User: What chemical problem does this site on the divalent-cation tolerance protein CutA, from unclassified Verrucomicrobiota, pose for a minibinder?

Target: MNEQFVIAFSTFPDKEIAQKIARDLVENAIVACANLVPSVESIYFWNEKVETSAEVFAIFKMTAARYPEFESRLRKLHPYDVPEIVRLNIAEGSAEYLRWIGESCGRN

Starting binder: SPPEVVGILDDPPNGDLMLLIRLSDGSFLVLALRDGKLTVQRFRPDEEAAARAKAAEVTQAIKEKAARN

Folding the sequences together gives this model.
Amino acid sequence: MNEQFVIAFSTFPDKEIAQKIARDLVENAIVACANLVPSVESIYFWNEKVETSAEVFAIFKMTAARYPEFESRLRKLHPYDVPEIVRLNIAEGSAEYLRWIGESCGRN
Amino acid sequence: SPPEVVGILDDPPNGDLMLLIRLSDGSFLVLALRDGKLTVQRFRPDEEAAARAKAAEVTQAIKEKAARN
């Protein structure tokens, strides 16, 4: 049986929120791991002017089977009403690494 | 065709990651997260071999760092 694997990207308003949510997802075996990139600069139009804010960029790795649960839980925990969540399938990777993702998302 | 990851190396203890991504137009991205810094290099569709060589270079650097720790 060939298991499918994905990564997902999201952004958060600050490091503390990103860490709390990432820890929750890892502890519940929804994702195998998360990488947090300290900041990106978001530039947008708000209240008649261009505004800039700092966000944390996150990379999550998981099985495709866990993705619906990941998305649902992330939307519930995320401070934004409509969080950005982008998914990419993993078409190629070492067998040992992909097995590790599967084992990590299969705990309990 | 949709974008997809066609190479990945992860070193969770150090937080290092390499992604090789093929985009819809056939171009490639090598994304490297090392020492908390993100870098991205783009390769044209006819440069697949170079993209894979760069991904291998990043992979080797991550593995060498992991072995020293």

Reply: The binder must cover a largely hydrophobic sheet while satisfying an exposed strand edge and nearby charges. Initially, binder V5 pairs its backbone with target N89, A91 and E92, while binder L17, L19 and I21 lie against the sheet. Binder D10 and R52 form salt bridges with target K61 and E92, respectively. All structures and effects here come from comparing computed models, not from measurement.

User: With the starting binder as the template, meaning the best design so far, is E4L+V6N a gain or a loss?

Reply: A predicted loss. In the template's first strand, E4 touches target A91 and V6 touches target E92. The mutant cannot be placed reliably, so contacts cannot explain the result.

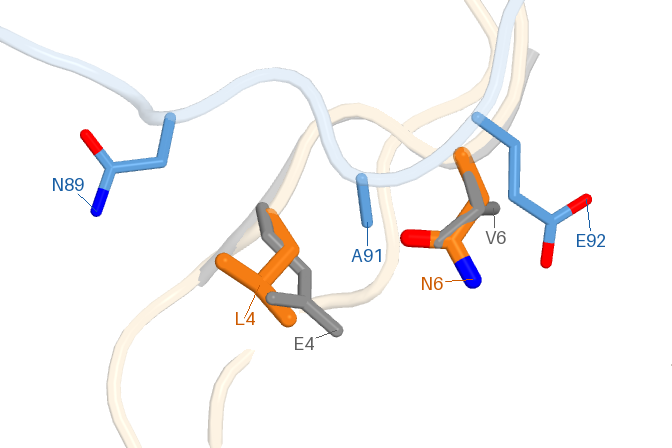
E4L+V6N near target N89, A91 and E92, with old side chains gray, new ones orange and target residues blue. These views use one predicted model apiece and draw its polar contacts as dashes; a bond that most other predictions lack is treated as absent in the text.

User: Is P3G+L9Y tolerated without loss of affinity?

Reply: Yes, and predicted affinity even improves, making this the template. In the first strand, position 3 only grazes target L88 and position 9 has no lasting contact, before or after. Binder P2 now rests against L88, perhaps freed by the flexible glycine, though neither swap is isolated.

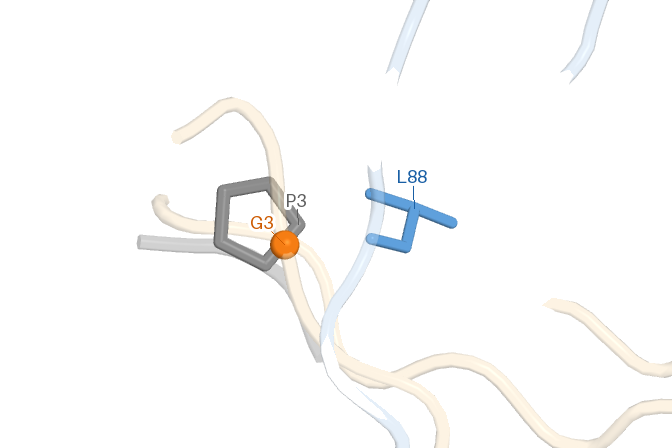
P3G beside target L88.

User: Should P2A+G15E be avoided?

Reply: Yes, modelled binding drops. Both are loop positions. Alanine loses the proline's contact with target L88, and glutamate gives up G15's backbone hydrogen bond to target N35. Either loss could matter.

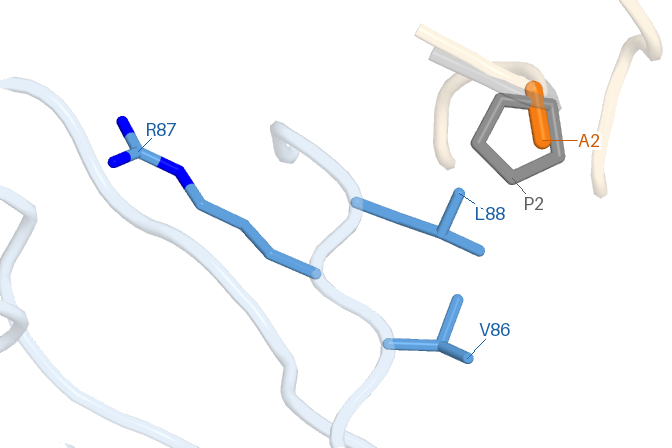
P2A near target V86, R87 and L88.

User: Is G36D a gain or a loss?

Reply: A computed loss. The loop glycine has no persistent target contact, whereas aspartate meets target P38. That nonpolar ring offers the charge no partner, and the turn may also need glycine's flexibility.

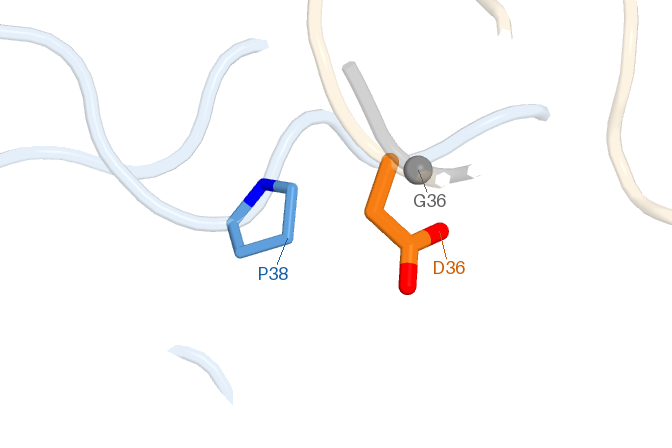
G36D beside target P38.

User: Does affinity survive L31N+L38I?

Reply: No, it is predicted to fall. In the third strand, L31's faint contact with target I59 disappears. In the fourth, L38 sits against target V37 and F57, which isoleucine only skims. Both swaps seem to thin the hydrophobic cover.

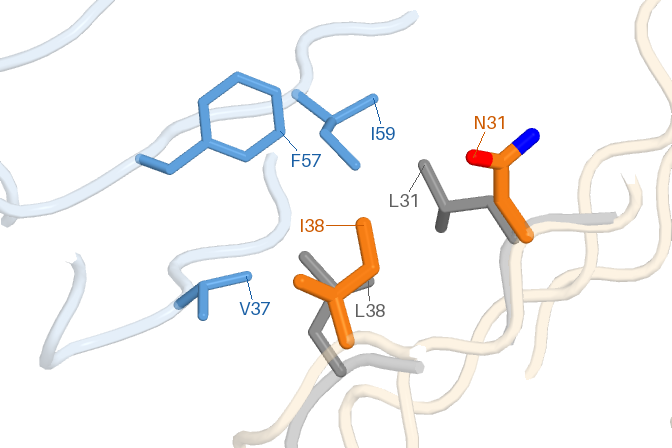
L31N+L38I with target V37, F57 and I59.

User: Should I avoid V5I+L17E?

Reply: Yes, predicted binding drops sharply. Isoleucine keeps V5's backbone pairing and its contacts with target I7, L88 and I90. In the second strand, position 17 trades contact with target N35 and I59 for a salt bridge to target K61. Burying a charge there is the likelier cost, though the swaps come together.

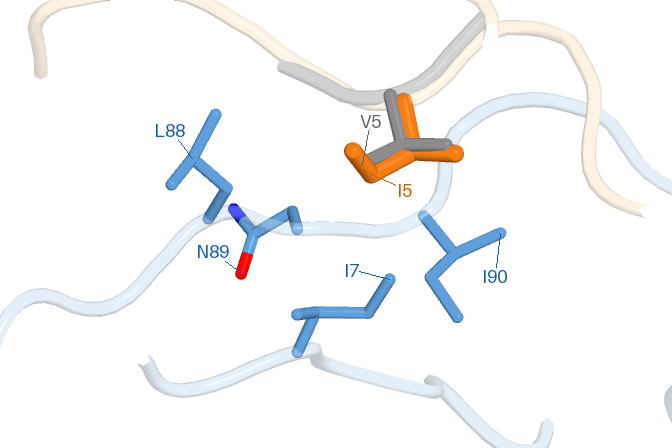
V5I among target I7, L88, N89 and I90.

User: Does P2N+D10S help or hurt?

Reply: It hurts in the model. Asparagine loses P2's contact with target L88. In the loop after the first strand, serine still touches target Y97 but lacks D10's hydrogen bond to it and the salt bridge to target K61. Binder G7 gains a backbone bond to target E92, apparently too little compensation.

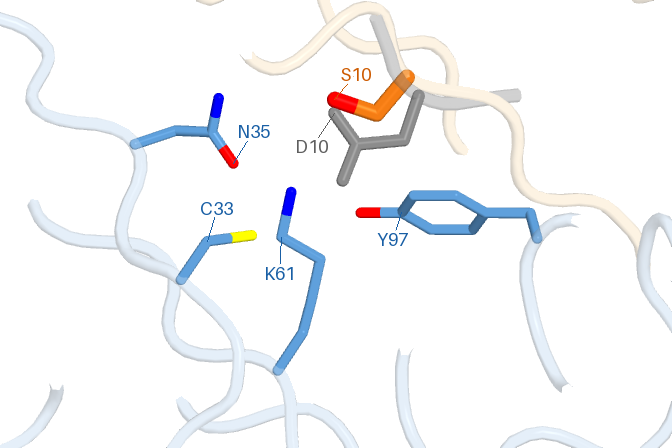
D10S near target C33, N35, K61 and Y97.

User: Is V6L+R52N tolerated?

Reply: No, predicted affinity is lost. Leucine only brushes target A91 and E92, while asparagine in the binder's helix removes the salt bridge to E92. Binder P2 also leaves target L88. The unpaired charge may matter, but the blame cannot be divided.

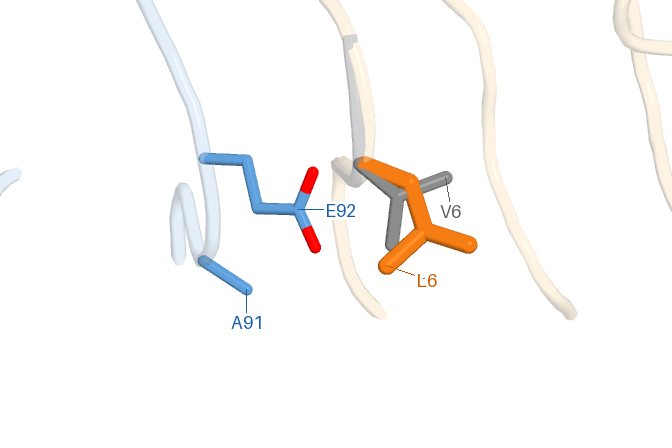
V6L beside target A91 and E92.

User: Should I8V be avoided?

Reply: Not necessarily; it is predicted to be neutral, so the template stays. The shorter first-strand residue keeps target Y97 but no longer reaches target I90. Binder L17 gains contact with target K61, possibly offsetting that.

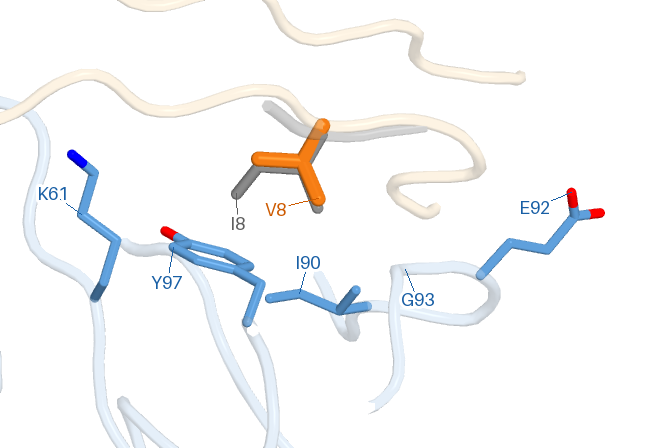
I8V with target K61, I90, E92, G93 and Y97.

User: Is V5T a gain or a loss?

Reply: A large predicted loss. Threonine preserves the backbone pairing and the contact with target I90, but loses target I7 and L88. It is shaped much like valine, so the likely problem is a hydroxyl in a hydrophobic spot.

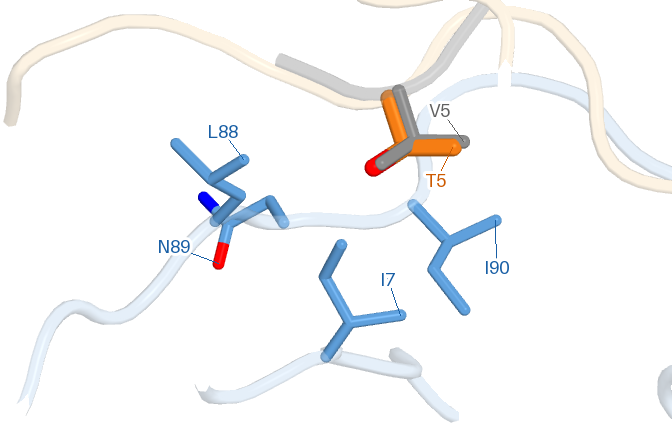
V5T among target I7, L88, N89 and I90.

User: Is D10G tolerated without loss of affinity?

Reply: Yes, computed affinity even rises, and this becomes the template. Glycine surrenders the salt bridge to target K61 and the hydrogen bond to target Y97, and binder E4 leaves target A91. However, binder G7 and I8 form backbone bonds with target E92 and S94, respectively, and binder P12 meets Y97. Removing the side chain seems to let the strand pairing extend.

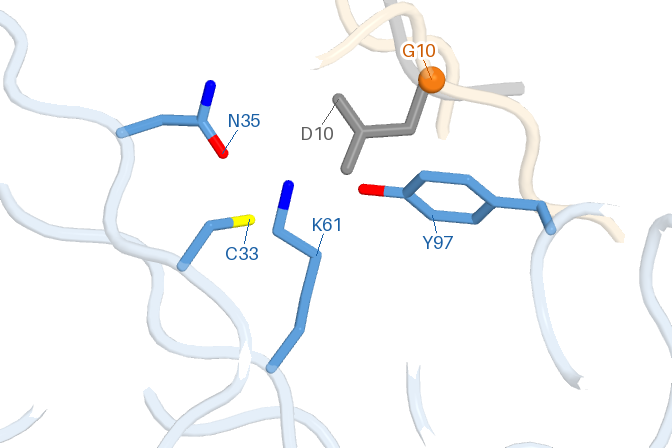
D10G near target C33, N35, K61 and Y97.

User: Should G15P+L33V be avoided?

Reply: No, it boosts predicted binding and is the new template. Proline keeps the backbone hydrogen bond to target N35. In the third strand, valine retains target V37 but lets go of N35. These contacts don't explain the gain; proline may stiffen the loop, but neither swap appears alone.

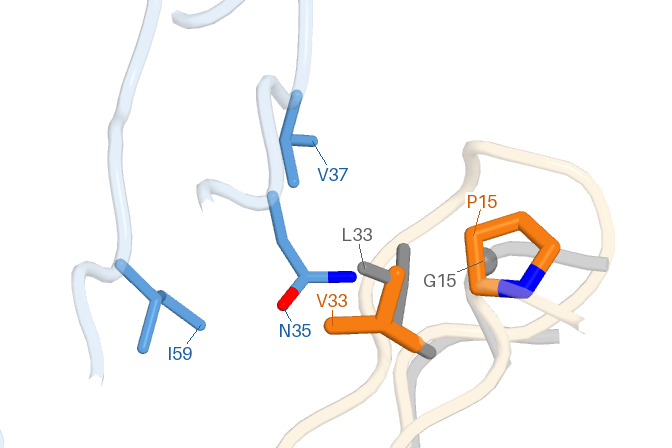
G15P+L33V with target N35, V37 and I59.

User: Which way does L19W move binding?

Reply: Steeply downward, by prediction. Like leucine, this second-strand tryptophan touches target I7, F9 and I59. Yet binder P2 loses target V86, binder V5 loses target I7, and binder I8 loses target G93. The bulky ring probably props the surfaces apart.

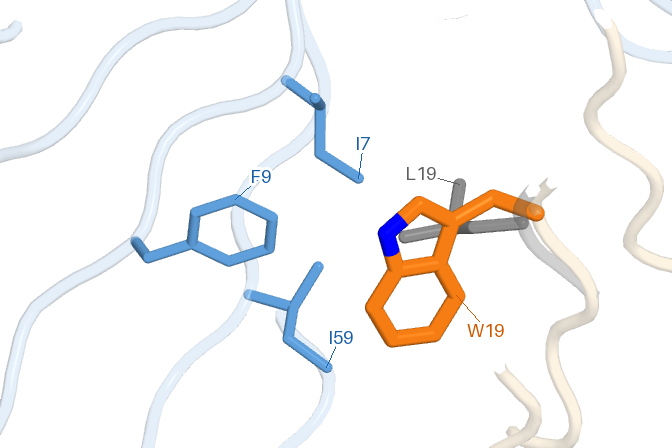
L19W against target I7, F9 and I59.

User: Is the reverse swap, G10D, tolerated on this template?

Reply: No, modelled affinity declines. Aspartate restores its bonds to target K61 and Y97, but binder G7 loses its backbone bond to target E92, binder I8 leaves target I90, and binder P2 leaves target V86. The strand's fit appears to be worth more than the salt bridge.

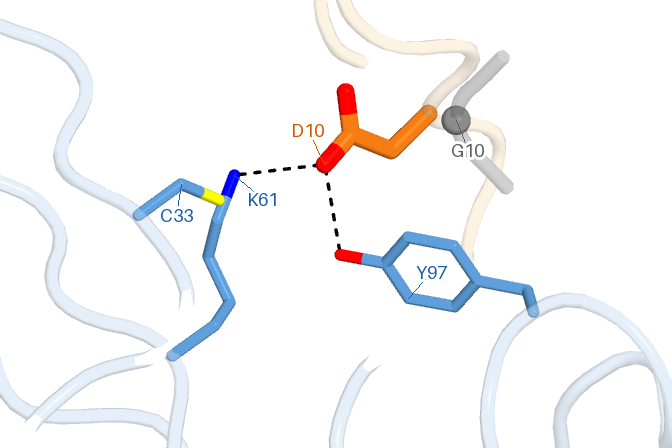
G10D near target C33, K61 and Y97.

User: Is V6F one to avoid?

Reply: Not necessarily; predicted binding is about the same, and the swap is not kept. Valine now only grazes target E92, whereas phenylalanine lies against it and target A91. Binder E4 also reaches target N89. These contacts may be too exposed to add much.

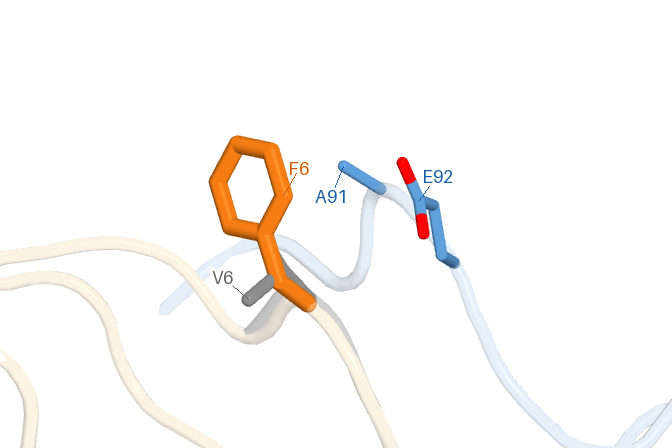
V6F beside target A91 and E92.

User: Is V5T+I21L a gain or a loss?

Reply: A heavy computed loss. Threonine again gives up target I7 and L88. In the second strand, leucine keeps L88 but loses I21's contact with target F9. V5T alone is already very costly on an earlier template, so I21L's share is unclear.

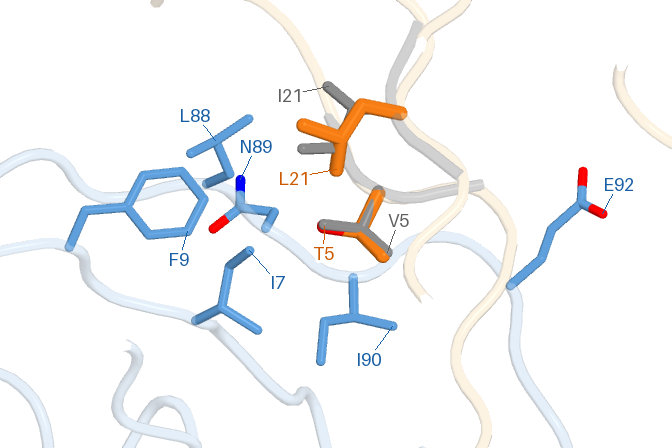
V5T+I21L with target I7, F9, L88, N89, I90 and E92.

User: Is L19M tolerated?

Reply: Yes, with predicted affinity essentially unchanged, so the template keeps leucine. Methionine covers the same target I7, F9 and I59, although binder V5 slips from I7 and binder L17 from target N35. Its flexible chain presumably adapts where tryptophan cannot.

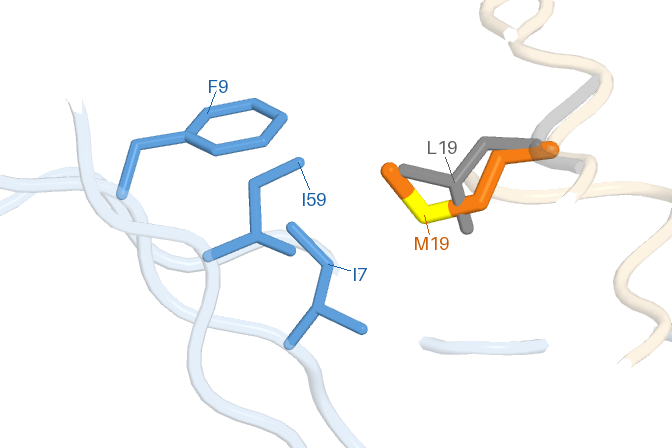
L19M against target I7, F9 and I59.

User: Should S1G+G10M be avoided?

Reply: Yes, modelled binding falls a long way. The terminal glycine loses serine's faint contacts with target R87 and L88. Methionine reaches target C33 and Y97, but binder I8 loses its backbone bond to target S94 and its contact with target G93, and binder P2 leaves target V86. A side chain at position 10 again seems to disturb the strand, though S1G may contribute.

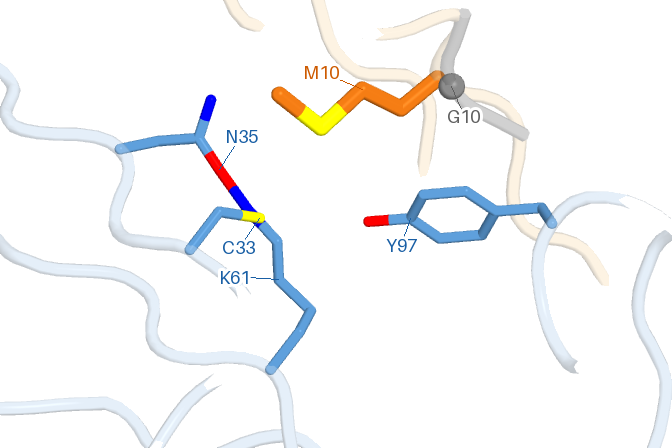
G10M near target C33, N35, K61 and Y97.

User: Which design is best overall?

Reply: The one carrying P3G+L9Y+D10G+G15P+L33V. It is predicted to bind far better than the start, with a confidently modelled interface.

Final binder: SPGEVVGIYGDPPNPDLMLLIRLSDGSFLVLAVRDGKLTVQRFRPDEEAAARAKAAEVTQAIKEKAARN

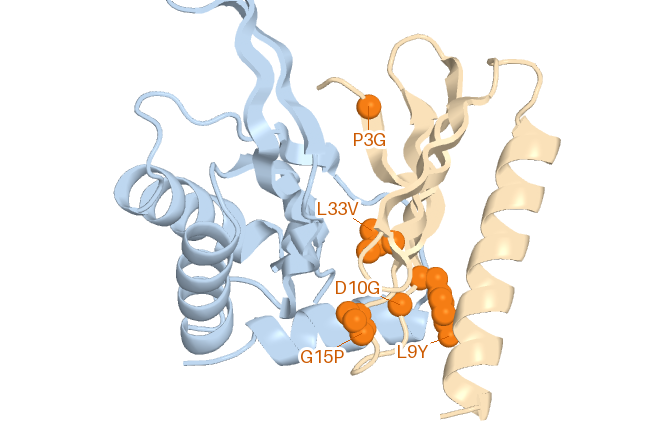
The final complex, with the target pale blue, the binder pale orange and the side chains that differ from the start as orange spheres.

User: What does this target want from a binder?

Reply: The predictions favor extended strand pairing beside a snug hydrophobic face. The backbones of binder V5, G7 and I8 bond along target N89 to S94, and glycine at binder position 10 appears to make room for this. Position 5 needs a nonpolar side chain against target I7, L88 and I90. Position 19 suits leucine or methionine over target I7, F9 and I59, flanked by L17 and I21. Position 8 accepts isoleucine or valine, and position 6 valine or phenylalanine.

Around that core, the best model places binder P2 on target V86 and L88, P12 on target Y97 and W100, V33 and L38 on target V37, and R52 against target E92, with P15's backbone bonded to target N35. None of these is tested by a lone swap.

The predictions disfavor threonine at binder position 5, tryptophan at 19, aspartate at 10 or 36, and probably a charge at 17. An extra salt bridge or contact is not expected to pay if it unsettles the strand pairing or the hydrophobic fit.